The site on this phosphoglycolate phosphatase-like HAD superfamily hydrolase from Actinomycetes posed a problem of mixed chemistry. Leucines on its helices lay among acidic side chains, an arginine and a histidine, so a binder had to cover nonpolar surface while leaving the neighboring polar groups with water or a suitable partner.

Target sequence: MPEKVLVLWDIDRTLLYVGTTDRRVYQDAFARVVGRPAERLPARGTGVTMPLAVRELLRANGVTGEAEVERLADRVIELMPELLESRVPEMRQEGQVMVGAEAALRAVWAADALVPGVLTGNLRRSAEIKLGVFSLDGFVDTEVGAYASDDAHRPALVSIAQQRAAAKYGTRFARDNTVIIGDSLEDVRTGLLGGAKVIGVASGTVGARDLADAGADRVVADLLNPRLLLKSIADLTSAARREQKAGDAG

The starting design was a 66-residue minibinder: SVFSEETKRKMKKFMEQNPELKKLIEKFMREHPKPSKLKVLGMMVESAKSPKELLEWVKIYMKKLA

Backbone model:
């Protein structure tokens, strides 16, 4: 069997940017479910997926009973993809594809040994909408990714994506042949705790030194150089290829 | 400070509940004072459901940084 590498793309601020659209979706969903405008948005949720952010939103806006938070959160989460879809024209106007992202996606998609998936804090339907709006959905296999719909704990998504990819391609995926590509400390933490190598992309709000200090295995300045990205993936997974060949020869 | 007040309170509470975690976090802060590394610790504190879970995660991160 040919050796494969699972490549897990982060979406927001790595491939695309949606402006203020996500914030407005939280506000809309809260107002519809709770019946009043949200006074506060979640301040900062490090490691927080959309389902966790919804719970923080409810608590920050006066929903105090644990059972009520869970019940209302389910209803808010259920509405979010529909509300995001209603804002597609806004997303096109305010948002953008990150520099180099389309060329990088195409390069990974075209490489026979690479399996391109998604790993994101978005709900699955929300991720599909965002990718579709910017015409990036043709360069990932959404069936081998993992989403906040699968688990609210972001590091847990790595093993889910690895299991899905293994089922589809008939090979095993582990830390030595899984690479996350992302721009945030969240992406680095996810690889560290979840079992993947991490290529940090320093084109967002986190600098290259901070990504490296957090534990990224490689840092690139941006996605403008697809050949550099492919080389970085190959370098980080070279040990897996050597072990595979040694096993085959025995 | 790198940590929010809520994060500080949760971290202190978990450290009081688990002496091994307390020793490890004190060692972490002594050895890795850079804000970017402390920010990752803070993210772990915010996400952890128990002192034991946080202890496991801090051990993993310290091994990576070694």
């Amino acid at each position: 069997m040919p050796e494969k590498v699972l490549v897990l793309w982060d979406i927001d601020r790595t491939l695309l940017y949606v402006g203020t659209t996500d914030r407005r979706v939280y506000q809309d969903a809260f107002a519809r479910v709770v019946g009043r405008p949200a006074e506060r948005l979640p301040a900062r949720g490090t490691g927080v997926t959309m389902p966790l952010a919804v719970r923080e939103l409810l608590r920050a806006n006066g929903v105090t009973g644990e059972a009520e938070v869970e019940r209302l959160a389910d209803r808010v989460i259920e509405l979010m993809p529909e509300l995001l879809e209603s804002r597609v024209p806004e997303m096109r106007q305010e948002g953008q594809v990150m520099v180099g992202a389309e060329a990088a996606l195409r390069a990974v998609w075209a490489a026979d040994a690479l399996v391109p998936g998604v790993l994101t804090g978005n709900l699955r339907r929300s991720a599909e909408i965002k990718l579709g709006v910017f015409s990036l959905d043709g360069f990932v296999d959404t069936e081998v990714g993992a989403y906040a719909s699968d688990d609210a704990h972001r590091p847990a998504l790595v093993s889910i994506a690895q299991q899905r990819a293994a089922a589809k391609y008939g090979t095993r995926f582990a830390r030595d042949n899984t690479v996350i590509i992302g721009d945030s400390l969240e992406d680095v933490r996810t690889g560290l705790l979840g079992g993947a190598k991490v290529i940090g992309v320093a084109s967002g709000t986190v600098g290259a030194r901070d990504l490296a200090d957090a534990g990224a295995d490689r840092v690139v300045a941006d996605l403008l150089n697809p050949r550099l990205l492919l080389k970085s993936i190959a370098d980080l997974t070279s040990a897996a290829r050597r072990e595979q060949k040694a096993g085959d020869a025995g | 400070s790198v940590f929010s007040e809520e994060t500080k309170r949760k971290m202190k509470k978990f450290m009081e509940q688990n002496p091994e975690l307390k020793k490890l976090i004190e060692k972490f802060m002594r050895e890795h004072p850079k804000p970017s590394k402390l920010k990752v610790l803070g993210m772990m504190v915010e996400s952890a459901k128990s002192p034991k879970e946080l202890l496991e995660w801090v051990k993993i991160y310290m091994k990576k940084l070694a």

The binder met the target mainly through its third and fourth helices. Each variant was compared with the reference, meaning the best design up to that point. All structures and effects described here were computed, and none was measured.

## Variant 1: Trp57Phe

Trp57, in the binder's fourth helix, lay against the target's His153 and Leu193 and was replaced by phenylalanine. The variant ranked about the same as the starting design, which remained the reference.

The smaller ring kept Leu193 but lost His153, and the binder shifted on the target. Its Met44, Ser47 and Ile60 gained contacts with the target's Leu192, Leu193 and Arg175, respectively, while its Ser36, Lys37 and Met43 each gave up some packing. These gains and losses may have roughly cancelled.

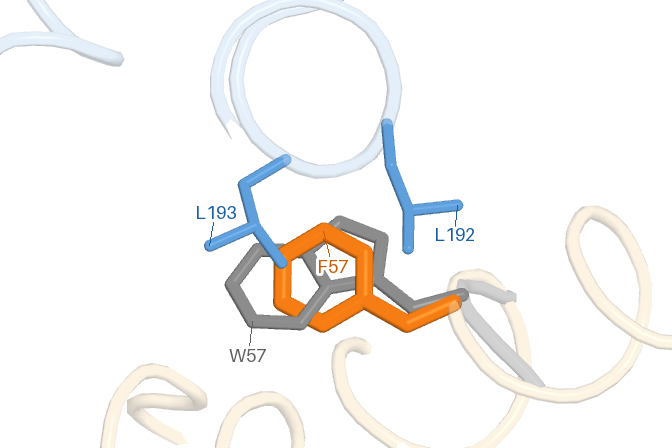
Trp57Phe near the target's Leu192 and Leu193, with the old binder laid onto the new pose, the old side chain in gray, the new one in orange and target residues in blue. Throughout, dashed lines are the polar contacts of just the one model drawn; the text counts only contacts that most of the models share.

## Variant 2: Ser36Gly

In the binder's third helix, Ser36 rested on the target's Asp210 and hydrogen-bonded to Asp213. With glycine in its place, predicted binding was far weaker, and the substitution was dropped.

The variant could not be placed on the target with confidence. Glycine has no hydroxyl to offer an aspartate and also makes a helix more flexible, so either loss could have contributed.

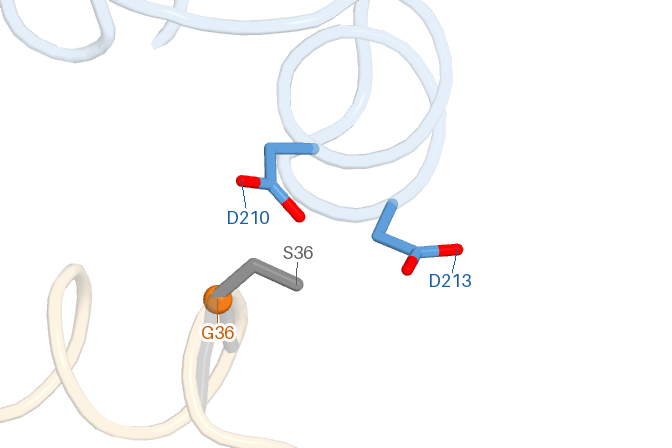
Ser36Gly laid onto the earlier design's pose, with the target's Asp210 and Asp213.

## Variant 3: Glu46Ile

Isoleucine replaced Glu46, a third-helix residue of the binder that had no consistent contact with the target. The calculation disfavored the change, and glutamate stayed.

No reliable binding arrangement emerged, and the contacts did not explain the result. One possibility is that a charged, helix-friendly residue suited this position better than a nonpolar one branched close to the backbone.

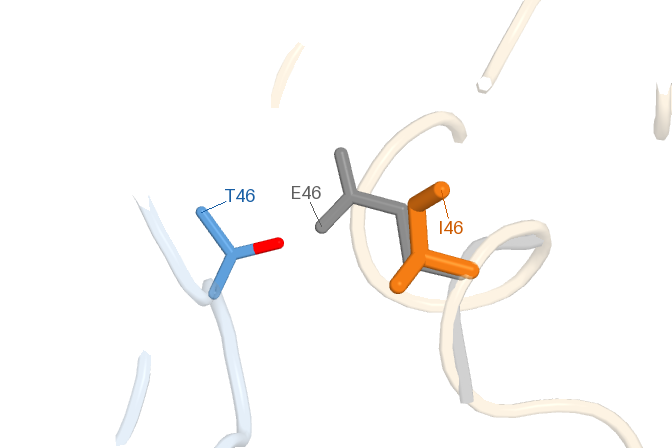
Glu46Ile laid onto the earlier design's pose, with the target's Thr46.

## Variant 4: Tyr61Phe

Tyr61, in the binder's fourth helix, touched the target's Leu192 and Ala214 and hydrogen-bonded to the backbone of Asp213. Substitution by phenylalanine removed only its hydroxyl. This variant was expected to be a much stronger binder and became the reference.

Phe61 retained just the Leu192 contact, and the third helix adjusted. The binder's Ser36 moved its hydrogen bond from Asp213 to the backbone of Asp210, and its Val40 exchanged Ala214 for Arg189. In a nearby binder loop, Lys34 no longer sat close to the target's like-charged Arg209. The hydroxyl may have cost more to remove from water than its hydrogen bond repaid, or it may have held the binder in a poorer fit. A hydrogen bond seen in a model is therefore not necessarily worth preserving.

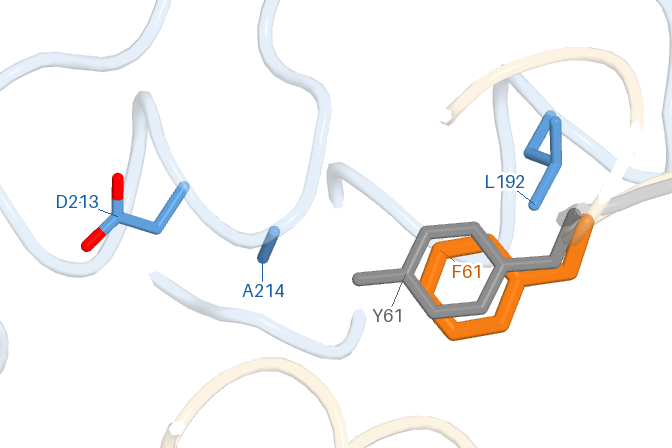
Tyr61Phe with the target's Leu192, Asp213 and Ala214.

## Variant 5: Trp57Leu

The binder's Trp57, still in contact with the target's His153 and Leu193, was changed to leucine. The variant ranked worse and was set aside.

Leu57 lost both partners and only grazed the target's Arg175 and Leu192. The binder shifted, gaining some packing through Met44 and Ile60 but losing the salt bridge from Lys34 to Asp213 and the hold of Ser36 on Asp210. Its Lys39 also came near the target's positive Arg189. Leucine was probably too small to fill the space of the indole ring, with consequences across the interface.

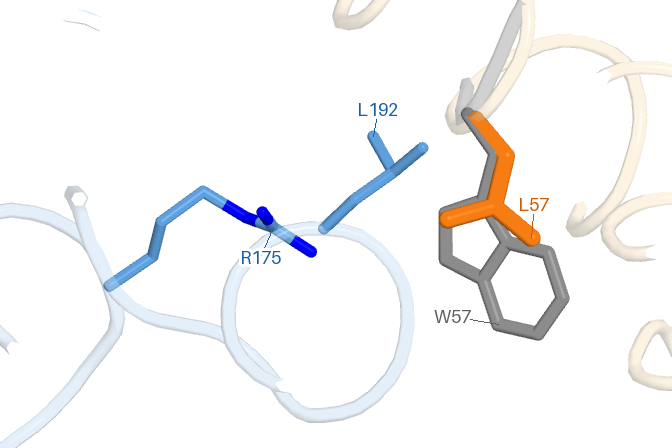
Trp57Leu with the target's Arg175 and Leu192, the old binder laid onto the new pose.

## Variant 6: Phe61Trp

Tryptophan took the place of the binder's Phe61, which had been nestled against the target's Leu192. The substitution was predicted to destabilize the complex greatly, so phenylalanine was retained.

The modelled placement was too uncertain to assign new contacts. The larger double ring may not have fitted beside Leu192, and like tyrosine it brought a polar group to a position that seemed to prefer none.

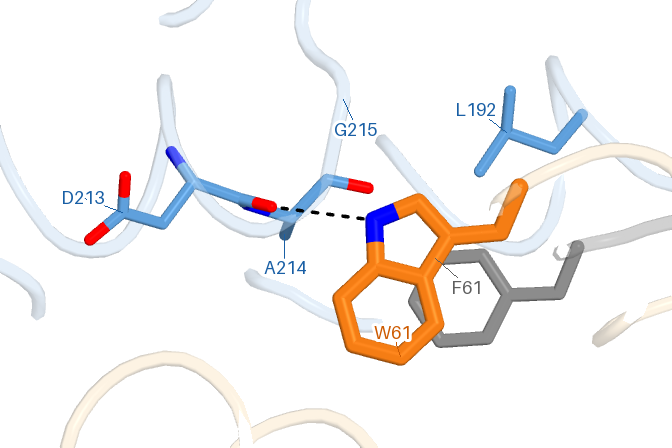
Phe61Trp with the target's Leu192, Asp213, Ala214 and Gly215.

## Variant 7: Lys39Arg

Lys39, in the binder's third helix, leaned on the target's Leu185 and was exchanged for arginine. Predicted binding became much weaker, and the reference was unchanged.

The calculation found no dependable pose. Since both residues are positive, the difference presumably lay in shape: the broad guanidinium group may have been harder to accommodate near Leu185 than the slender chain of lysine.

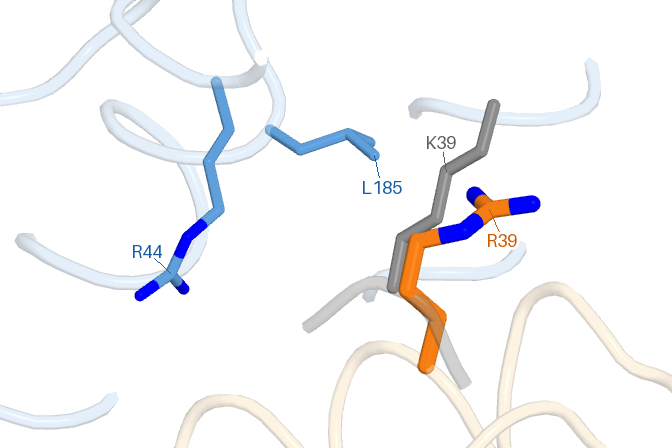
Lys39Arg with the target's Arg44 and Leu185.

## Variant 8: Val40Tyr

The binder's Val40, a third-helix residue touching the target's Leu185 and Arg189, was replaced by tyrosine. The calculation strongly disfavored this variant, and it was not carried forward.

How it would sit on the target was left unresolved. Valine had occupied a position close to the target's helices, where a long aromatic side chain would probably have pushed the two surfaces apart.

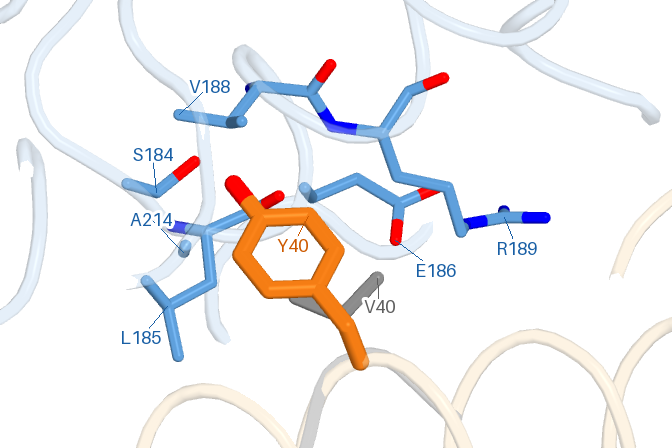
Val40Tyr laid onto the earlier design's pose, with target residues including Leu185, Val188, Arg189 and Ala214.

## Variant 9: Ser47Glu

Ser47, further along the binder's third helix, formed a hydrogen bond to the target's Arg189 in the reference. Glutamate at this position was predicted to stabilize the complex greatly. The variant, carrying both Tyr61Phe and Ser47Glu, became the new reference.

Glu47 made a salt bridge with Arg189, reached the target's Leu52 and His153, and hydrogen-bonded to the histidine. Its length and charge probably both helped, linking parts of the target that serine could not span. It also came close to the target's negative Glu186, but any repulsion was apparently outweighed.

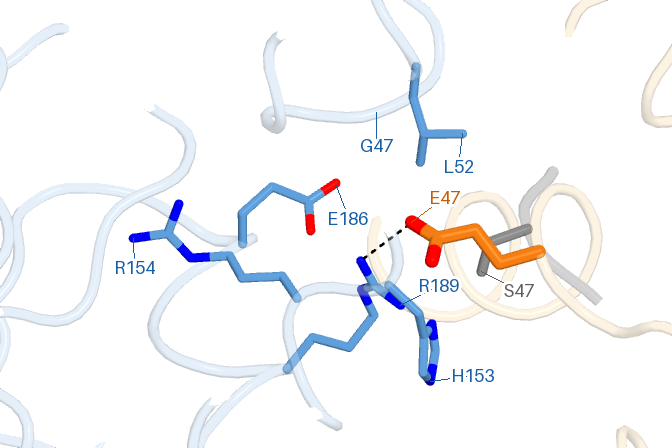
Ser47Glu with target residues including Leu52, His153, Glu186 and Arg189.

## Variant 10: Glu47Gln

Glutamine, similar in size but neutral, replaced the binder's Glu47, which had engaged the target's Leu52, His153 and Arg189 while lying near Glu186. The result was expected to be a weaker binder, and glutamate was kept.

Gln47 still touched Leu52 and formed hydrogen bonds to Glu186 and Arg189, but the salt bridge and the His153 contacts disappeared. The binder's Ser36 and Met43 also lost contact with Leu185 and Glu186, respectively. The comparison suggested that the carboxylate itself mattered, and was worth more than relief from a neighboring like charge.

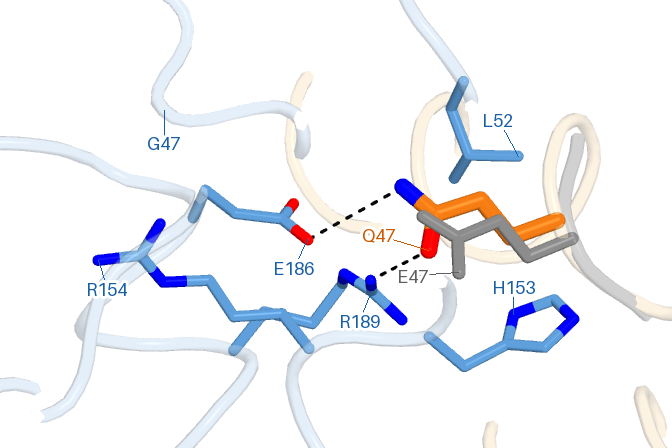
Glu47Gln with target residues including Leu52, His153, Glu186 and Arg189.

## Variant 11: Lys37Gln

In the binder's third helix, Lys37 lay against the target's Asp213 without forming a salt bridge. With glutamine there, the design ranked better, and Lys37Gln joined the two earlier substitutions in the reference.

Gln37 preserved the packing and added a hydrogen bond to the backbone of Asp213, while the binder's Val40 picked up contact with the target's Leu185. The shorter amide probably matched this backbone geometry better. Little may have been lost with the positive charge, since the salt bridge to Asp213 came from the binder's Lys34.

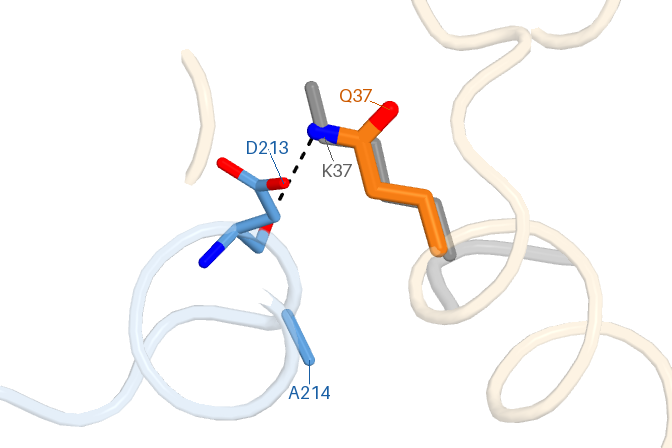
Lys37Gln with the target's Asp213 and Ala214.

## Variant 12: Trp57Tyr

Tyrosine was substituted for the binder's Trp57, whose ring spanned the target's His153 and Leu193. Predicted binding was weaker, and tryptophan remained.

Tyr57 reached only Leu193. The binder's Phe61 gained contact with the target's Ala214, but its Glu47 no longer touched Leu52 or lay near Glu186. The single ring seemed unable to cover His153, and it may also have altered how Glu47 settled beside that histidine.

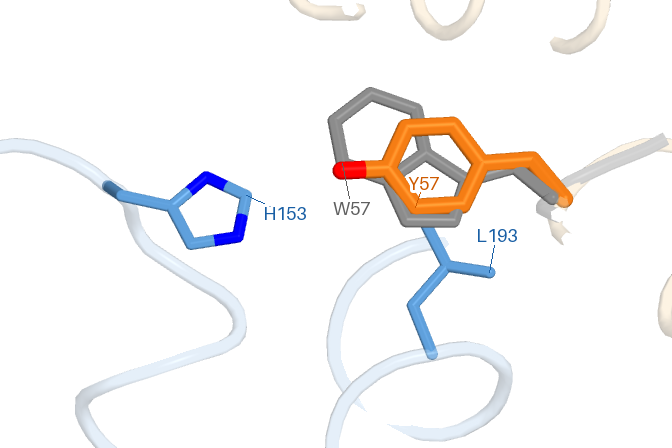
Trp57Tyr with the target's His153 and Leu193.

## Variant 13: Phe61Ile

The binder's Phe61, whose partner was the target's Leu192, was changed to isoleucine. This substitution was disfavored by the calculation and was not adopted.

Ile61 touched both Leu192 and Leu193, yet other binder residues lost ground: Val40 left Leu185, Ile60 left Leu192, and Lys64 left Gly215 and approached the target's positive Arg175. A branched side chain probably seated the fourth helix less well than a flat ring. Together with tyrosine and tryptophan, it pointed to a position sensitive to shape as well as polarity.

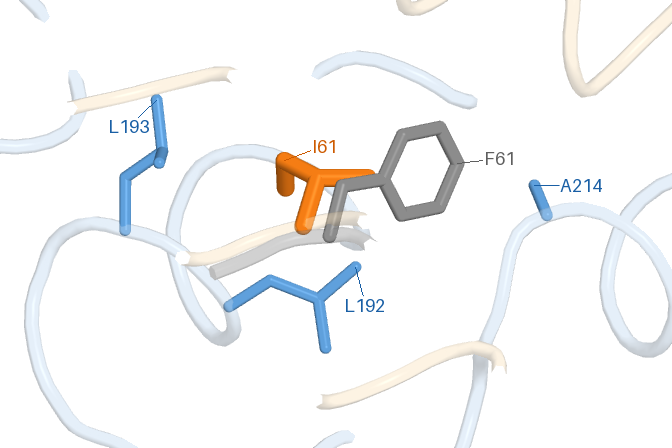
Phe61Ile with the target's Leu192, Leu193 and Ala214.

## Variant 14: Trp57Phe

Phenylalanine again replaced the binder's Trp57 beside the target's His153 and Leu193, this time in a reference containing Gln37, Glu47 and Phe61. The variant ranked worse, and the reference stood.

As with tyrosine, the ring held only Leu193, and the binder's Glu47 drew away from the target's Leu52 and Glu186. The same substitution had made little difference in the starting design, where the binder shifted and found other contacts. Tryptophan may have become more valuable once Glu47 shared His153 with it, although the two backgrounds differed at three positions and the cause was not isolated.

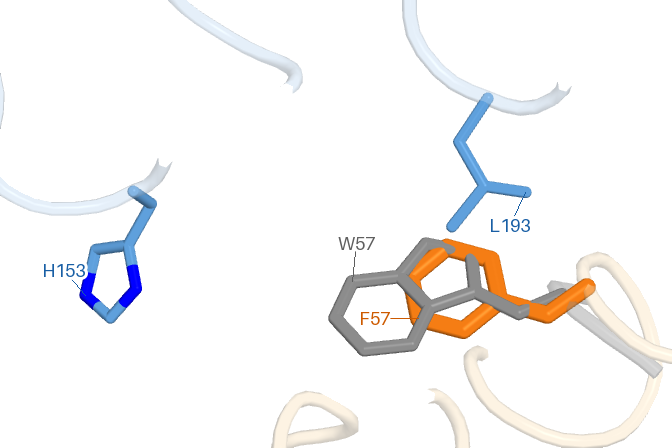
Trp57Phe with the target's His153 and Leu193.

## Variant 15: Lys64Leu

Lys64, in the binder's fourth helix, ran along the target's Leu192 and Gly215 and formed a salt bridge with Asp217. Replacing it with leucine was predicted to destabilize the complex severely, and lysine was kept.

No trustworthy model of the bound variant was obtained. Lysine had probably done two jobs, covering nonpolar surface with its carbon chain and pairing with the aspartate through its amine. Leucine could have done only the first.

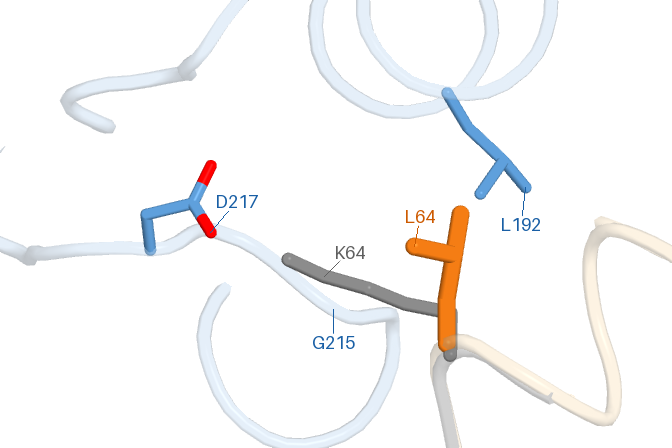
Lys64Leu laid onto the earlier design's pose, with the target's Leu192, Gly215 and Asp217.

## The resulting design and the target's preferences

The best design overall was variant 11, which combined Lys37Gln, Ser47Glu and Tyr61Phe. It ranked far better than the starting design, and its interface was predicted with confidence.

Its sequence was: SVFSEETKRKMKKFMEQNPELKKLIEKFMREHPKPSQLKVLGMMVEEAKSPKELLEWVKIFMKKLA

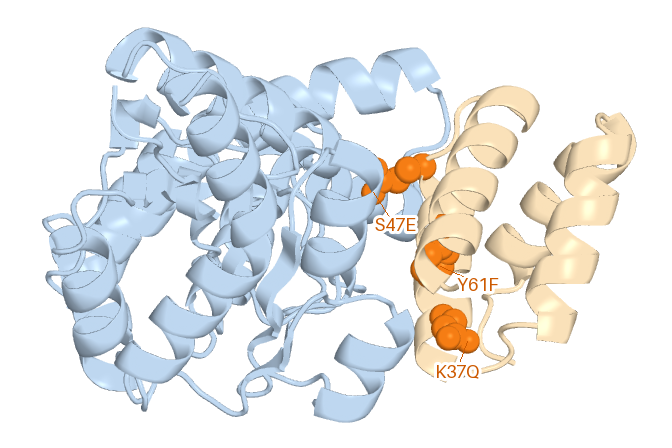
The whole final complex, with the target in pale blue, the binder in pale orange and the side chains that differ from the start as orange spheres.

The predictions favored a binder that covered the target's Leu185, Leu192 and Leu193 with closely fitted side chains. On the binder's fourth helix, this meant phenylalanine at position 61 against Leu192 and tryptophan at 57 across His153 and Leu193. On the third helix, compact valine at 40 and lysine at 39 lay against Leu185. The binder's Met43, Met44 and Ile60 completed the cover, although they were never varied.

Around that core, the calculation preferred polar side chains with specific partners. The binder's Glu47 paired with the target's Arg189 and His153, and its Lys64 with Asp217. Its Ser36 and Gln37 hydrogen-bonded to the target backbone at Asp210 and Asp213, next to a salt bridge from the untested Lys34.

The predictions argued against the bulkier replacements tried at binder positions 39, 40 and 61, a hydroxyl or a branched chain at 61, and smaller side chains at 57 in the improved designs. They also disfavored removing the charge at 47 or 64, and placing glycine at 36 or isoleucine at 46, even though the original residue at 46 had no steady partner on the target.